A binder at this site has to cover hydrophobic side chains on a set of β-strands while also accommodating the charged residues beside them, a neighbouring helix and the loop at the end of the chain. The target is excinuclease ABC subunit C from Ignavibacteriota, or possibly one domain of it, and the binder is a 126-residue nanobody.

Target sequence: METFFTYIIFSPSKNRFYVGSTNDIQRRLNEHNSGQTKSTRPGKPWNLVFLKEFSSKSEAMKLEIKIKKRGIKRFLNDIQPG

Starting nanobody: QVQLVESGGGLVQAGGSLRLSCAVSGRISSDKYVGWFRQAPGKEREFVATIRLSGGLTLYADSVKGRFTISRDTAKNMVFLQMNSLKIEDTALYYCAVNGLSGGILTLFAENFKYWGQGTQVTVSS

The predicted pose of the binder on its target:
């Protein structure tokens, strides 16, 4: 069975968040931090701040879309424990 | 009740190695992560490494990638942090902790970790 992830990364230097989905979180983080992704290259290094595992690609993409629509910062505040 | 006990800290010269252990007692669901955090005097607790109990996914802070390795022994309910090529800036009190979020959710903020050990001191000298 293949595993899929929704993730959020943060750039301290740019003070920006980025959300995405992947089937290999370790490889994807390495790609961001080696500058292989144009949109995130200026903000490296990126720190992982959120990860959620799914058994289907569609569910990982649905959460990514939800986070984008909510706003990443607001979403992260929503999931903070009380 | 979940309890965490760290061991393996000590004094080591820069460039040296240490292996930290975290003994976990009690029931923890397999969708949880065990992580290592560290705190130097006057600084906030910072994330070091984490491992998922099911499947063994590992993640590291950039400052330790390539030098530290997190692993676990599922039969003994132990989590380890192998620290190689130690630097003076690695000096800190090291904690193991279990995330408090459900459903396989991980955040790397210390406030989202629920159960904490008492810590083990690592001191790196020149």

Numbering is sequential along each chain rather than by an antibody scheme. All structures and binding outcomes here are computational predictions, not measurements.

At the start, the binder's CDR2 pairs Arg52 with target Glu53 and reaches the helix at Ile25 and Gln26. CDR3 lies along the target strand from Leu48 to Lys52 and extends to Pro81. Each mutant is compared with the baseline, the best design up to that point.

## Mutant 1: T58R

When introduced into CDR2, T58R has essentially no effect on predicted binding. Arginine keeps the backbone hydrogen bond to target Gln26 but loses the one made by the threonine side chain, and binder Leu59 leaves target Leu48. Neither loss appears costly here, and the baseline keeps Thr58.

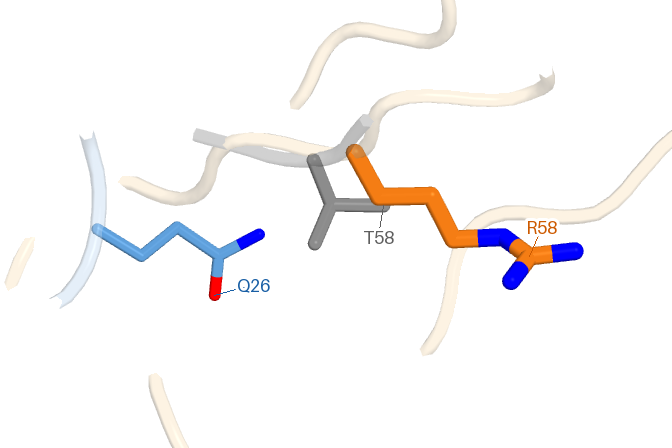
T58R near target Gln26, with the old side chain in gray, the new one in orange and target residues in blue. The close-ups each come from a single predicted structure, whose polar contacts are dashed; the discussion ignores those that don't recur across predictions.

## Mutant 2: E111R

The E111R variant, edited in CDR3, outperforms the baseline in predicted binding. Glu111 only grazes target Gln80 and Pro81, whereas arginine hydrogen-bonds to the backbone of target Leu76, plausibly because it can donate to a carbonyl as glutamate cannot. Binder Thr107 gains contact with target Ile79, while binder Asn112 leaves Pro81. E111R joins the baseline.

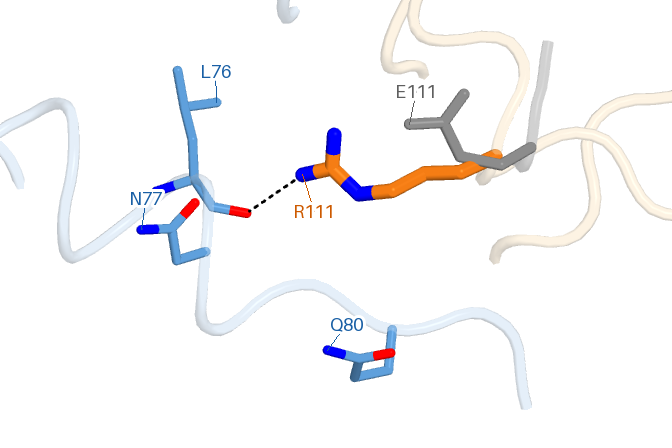
E111R with target Leu76, Asn77 and Gln80.

## Mutant 3: G104S

If CDR3 is given G104S, the binder will likely bind the target less well. Gly104 skims the target strand, while serine hydrogen-bonds to target Lys52 and rests against Glu53. Binder Asn112 regains target Pro81, but binder Leu101 and Thr107 both lose Ile79. The added side chain may gain local contacts at the expense of the loop's overall fit.

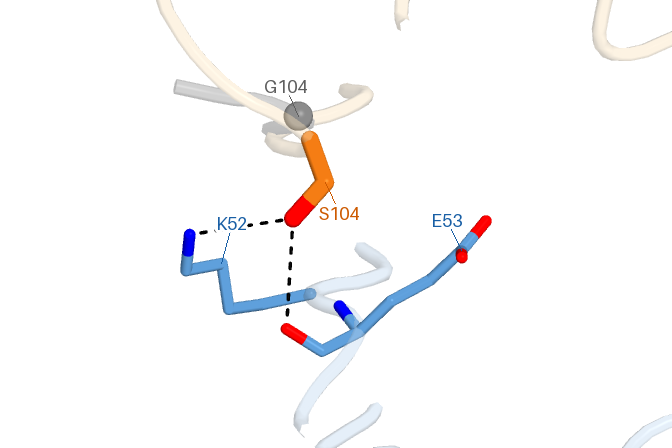
G104S with target Lys52 and Glu53.

## Mutant 4: L101F

The modelled interaction benefits from L101F in CDR3. Phenylalanine covers the same target residues as leucine, Ile79, Gln80 and Pro81, but its broad ring may fit them better, as aromatic rings often do against proline. Binder Gly104 gains a main-chain hydrogen bond with target Glu53, although binder Ile105 and Thr107 lose target Phe50 and Ile79, respectively. L101F is carried forward.

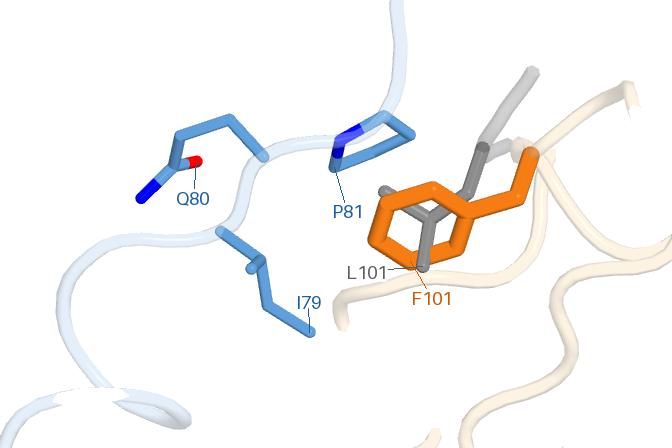
L101F with target Ile79, Gln80 and Pro81.

## Mutant 5: G55N

Introduced into CDR2, G55N severely impairs predicted binding. Gly55 has no stable contact, and asparagine adds a hydrogen bond to target Glu53. However, binder Leu57 leaves target Ile25 and Gln26, and binder Thr58 loses its side-chain bond to Gln26. Glycine may permit a loop shape that holds CDR2 against the helix.

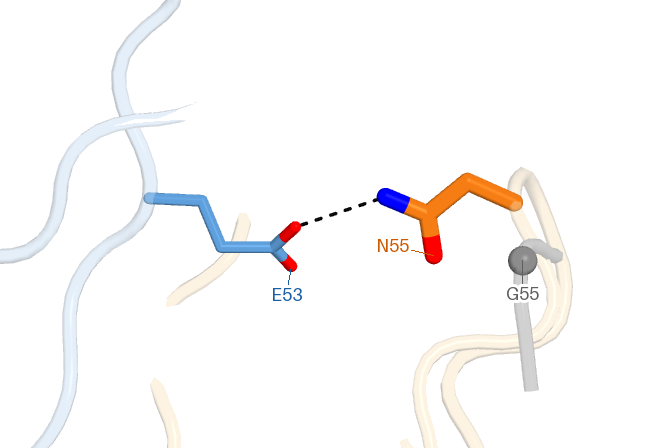
G55N with target Glu53.

## Mutant 6: Y33R

Predicted binding of the CDR1 variant Y33R falls far below the baseline. A salt bridge replaces the tyrosine's hydrogen bond to target Glu53, and binder Gly100 gains a main-chain bond with target Gly82. Yet binder Arg52 no longer lies against Glu53, and Leu57 loses target Ile25 and Gln26. A second arginine at this glutamate may crowd the first and shift CDR2.

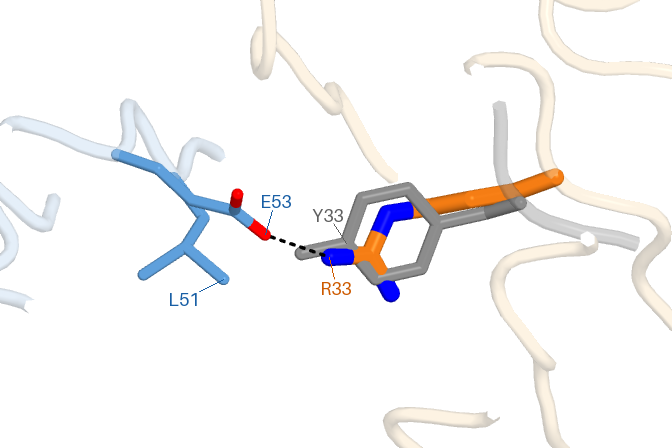
Y33R with target Leu51 and Glu53.

## Mutant 7: G103Y

With G103Y in CDR3, the binder is expected to bind more weakly. Glycine and tyrosine make the same backbone hydrogen bond to target Lys52, and the ring finds no new partner. The contacts do not explain the decline, and Gly103 stays.

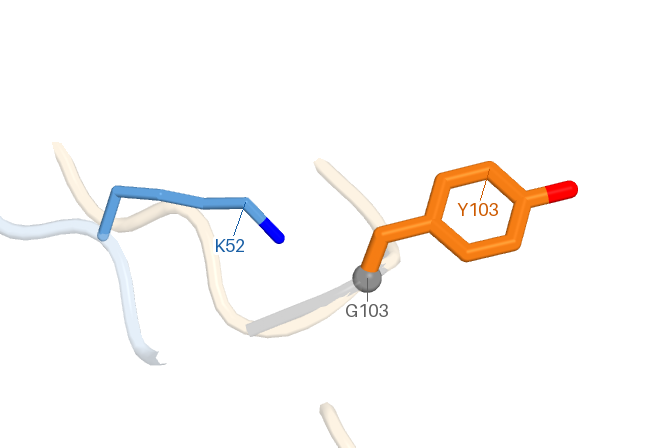
G103Y with target Lys52.

## Mutant 8: F109Y

The computed interaction is largely unaffected by F109Y in CDR3. Either ring rests on target Val49, so the added hydroxyl seems to be tolerated without contributing. The baseline keeps Phe109.

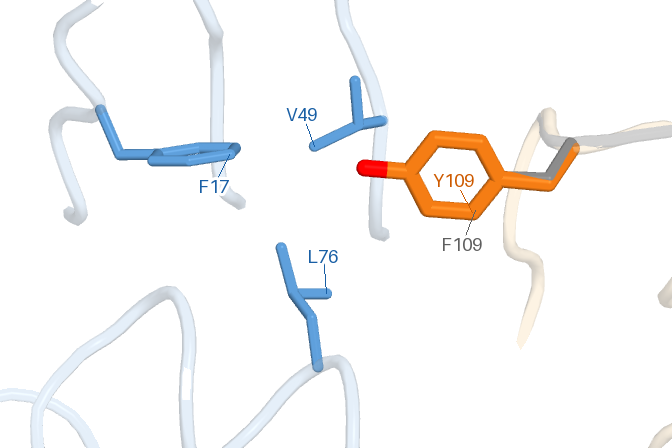
F109Y with target Phe17, Val49 and Leu76.

## Mutant 9: F101G

Placed in CDR3, F101G sharply impairs predicted binding. Glycine makes no lasting contact where phenylalanine covers target Ile79, Gln80 and Pro81. Binder Gly104 also loses its main-chain bond with target Glu53, and the return of binder Ile105 to target Phe50 does not compensate. The ring probably both buries surface and steadies the loop.

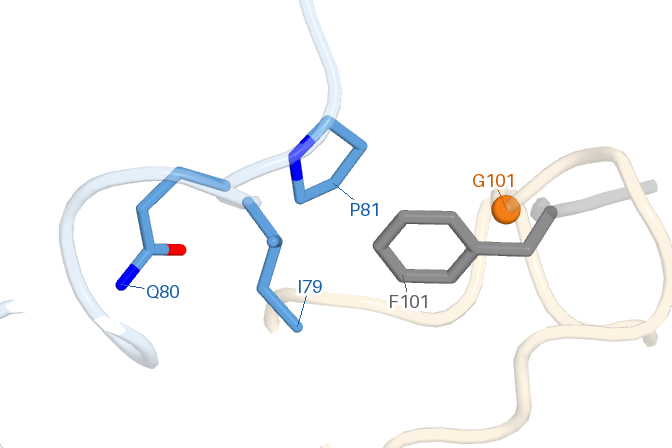
F101G with target Ile79, Gln80 and Pro81.

## Mutant 10: N112D

The N112D variant, edited in CDR3, far outperforms the baseline in predicted binding. Asn112 sits against target Pro81, which aspartate only brushes, and the binder's framework residue Asp62 gains contact with target Pro45. These changes hardly account for so large a gain. The negative charge may suit this lysine-rich target or stabilize the loop beside binder Arg111. N112D enters the baseline.

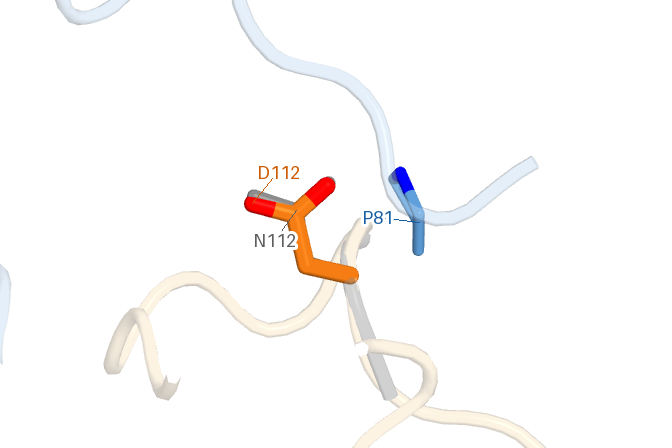
N112D with target Pro81.

## Mutant 11: R52L

If CDR2 is given R52L, the binder will likely bind far more weakly. Arg52 lies along target Glu53 and forms a salt bridge that the shorter, uncharged leucine cannot make. Binder Tyr33 and Thr58 lose side-chain hydrogen bonds to Glu53 and Gln26, respectively, and Leu59 leaves target Ile25, although Ile105 gains Phe50. The ion pair appears to organize the contacts around it.

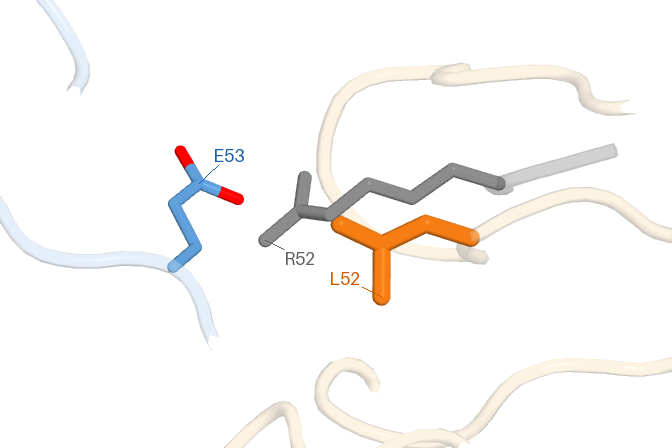
R52L with target Glu53.

## Mutant 12: L59V

The modelled interaction suffers with L59V in CDR2. Leucine spans target Ile25 in the helix and Leu48 in the strand, whereas valine reaches only Leu48. Binder Asp62 also loses target Pro45. Valine is hydrophobic but seems too short to bridge this patch.

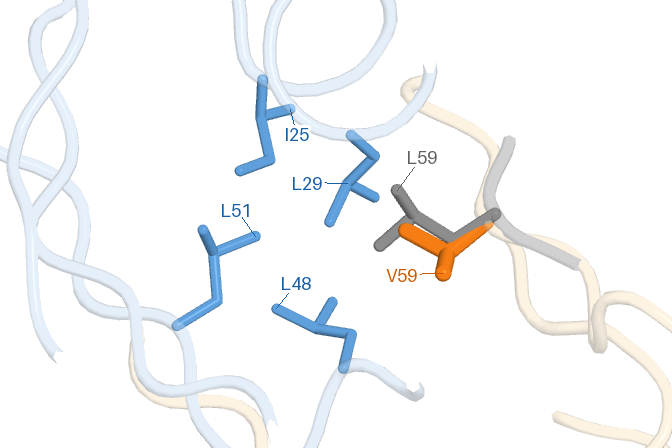
L59V with target Ile25, Leu29, Leu48 and Leu51.

## Mutant 13: G104Y

When introduced into CDR3, G104Y greatly impairs predicted binding. The main-chain hydrogen bond with target Glu53 survives, but the ring adds no contact and binder Leu57 loses target Gln26. That loss alone seems too small to explain the result; as with serine, a side chain here may disturb the loop.

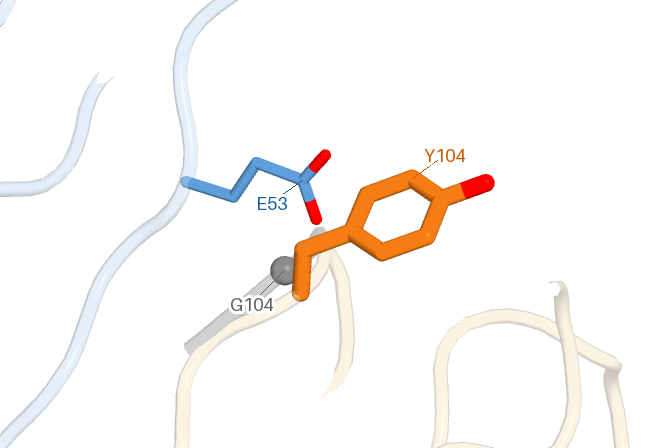
G104Y with target Glu53.

## Mutant 14: G104W

The G104W variant falls well short of the baseline in predicted binding. Tryptophan keeps the main-chain bond and presses against target Glu53, while binder Tyr33 loses its hydrogen bond to that glutamate and Arg52 its close packing. Binder Ile105 gains target Phe50, and Asp62 loses Pro45. Since even serine is unfavorable, this CDR3 position probably needs the small size or flexibility of glycine.

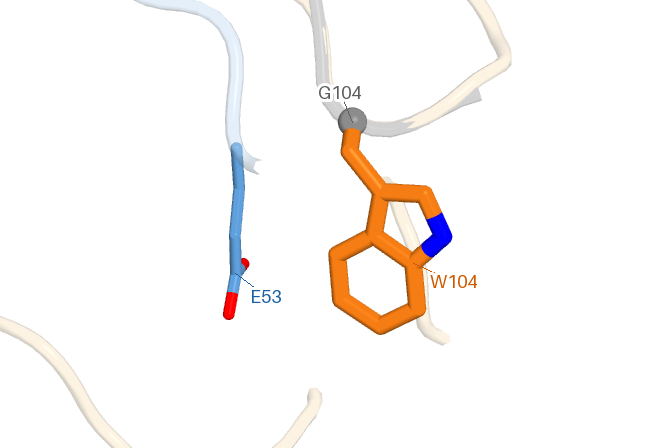
G104W with target Glu53.

## Mutant 15: D112K

Given D112K in CDR3, the binder is expected to bind much less well. Aspartate makes only glancing contact with target Pro81, whereas lysine hydrogen-bonds to the backbone of Ile79, and binder Asp62 gains target Asn33. Despite these additions, the predicted preference runs from aspartate through asparagine to lysine, suggesting that charge matters more here than direct contact.

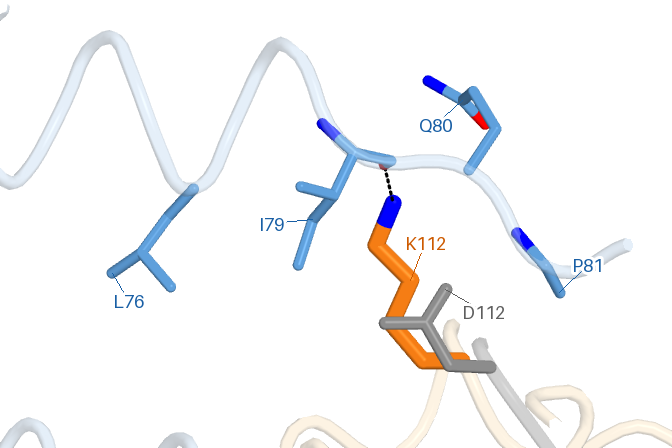
D112K with target Leu76, Ile79, Gln80 and Pro81.

## Mutant 16: T107L

The computed interaction suffers badly with T107L in CDR3. Threonine sits lightly beside target Val49, Phe50 and Ile79, while leucine settles against Phe50, Ile79 and Gln80, and binder Leu108 gains Val49. However, binder Phe101 loses Ile79, Gln80 and Pro81. Leucine apparently competes for the same surface and displaces the more valuable ring.

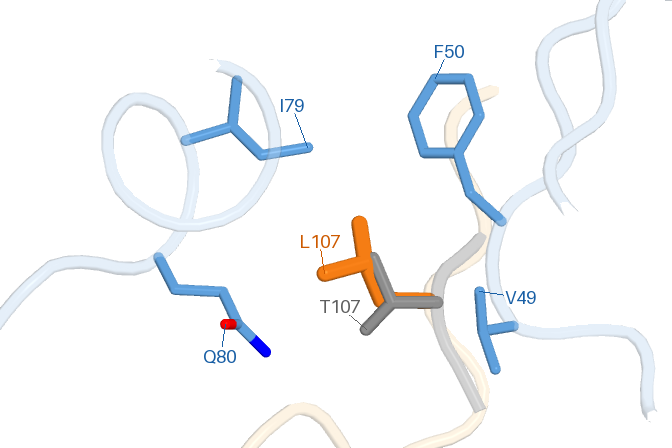
T107L with target Val49, Phe50, Ile79 and Gln80.

## Mutant 17: R52E

Introduced into CDR2, R52E strongly impairs predicted binding. The salt bridge with target Glu53 gives way to neighbouring negative charges. Binder Tyr33 loses its bond to Glu53 and Asp62 leaves target Pro45, while Ile105 gains Phe50. Repulsion may contribute, but neutral leucine also fares poorly, so losing the ion pair is the likely common cause.

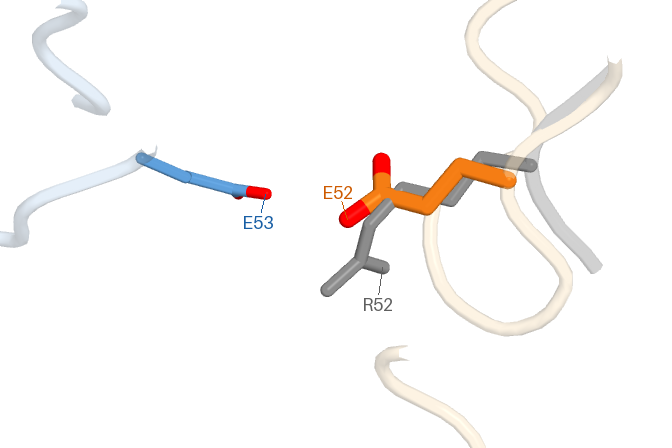
R52E with target Glu53.

## Mutant 18: F101M

The F101M variant, edited in CDR3, substantially underperforms the baseline in predicted binding. Methionine keeps target Ile79 and Pro81 but loses Gln80. Binder Tyr33 and Gly104 lose their bonds to target Glu53 and Asp62 leaves Pro45, although Ile105 gains Phe50. Together with leucine and glycine, this suggests that the position favors a broad, rigid ring over hydrophobicity alone.

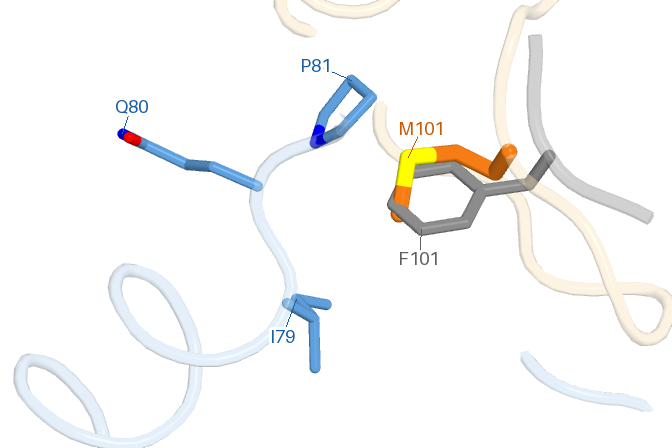
F101M with target Ile79, Gln80 and Pro81.

## The final design and what the predictions favor

The best design is mutant 10, which combines L101F, E111R and N112D. It is predicted to bind far better than the starting nanobody, and its interface is modelled with confidence.

Final nanobody: QVQLVESGGGLVQAGGSLRLSCAVSGRISSDKYVGWFRQAPGKEREFVATIRLSGGLTLYADSVKGRFTISRDTAKNMVFLQMNSLKIEDTALYYCAVNGFSGGILTLFARDFKYWGQGTQVTVSS

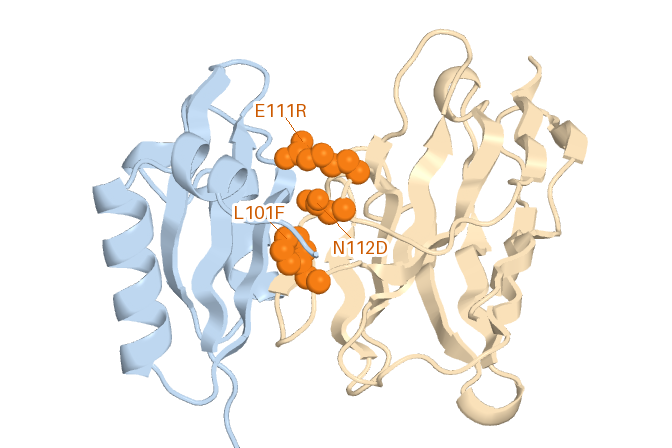
The whole final complex, with the target in pale blue, the binder in pale orange and the side chains that differ from the start as orange spheres.

The predictions favor a binder that meets target Glu53 with a salt bridge from Arg52, a hydrogen bond from Tyr33 and a main-chain bond from Gly104. CDR3 follows the target strand, with binder Gly103, Leu106 and Leu108 bonding through their backbones to Lys52, Leu51 and Val49, respectively. At the helix, binder Leu57 covers target Ile25 and Gln26, and position 59 prefers leucine, long enough to span Ile25 and Leu48. Framework residues Asp62 and Lys65 extend the interface to target Pro45 and Asn30.

Near the end of the target chain, the predictions favor an aromatic ring at binder position 101 over Ile79, Gln80 and Pro81, with the small Thr107 leaving it room. They also favor arginine at 111 and aspartate at 112. Position 58 tolerates arginine and position 109 tyrosine, without predicted gain.

The edits to avoid are those that replace binder glycines 55, 103 or 104, remove the positive charge at 52, add one at 33 or 112, shorten Leu59 or crowd Phe101. A new hydrogen bond or hydrophobic contact often accompanies weaker predicted binding here, so each is best judged by what it displaces.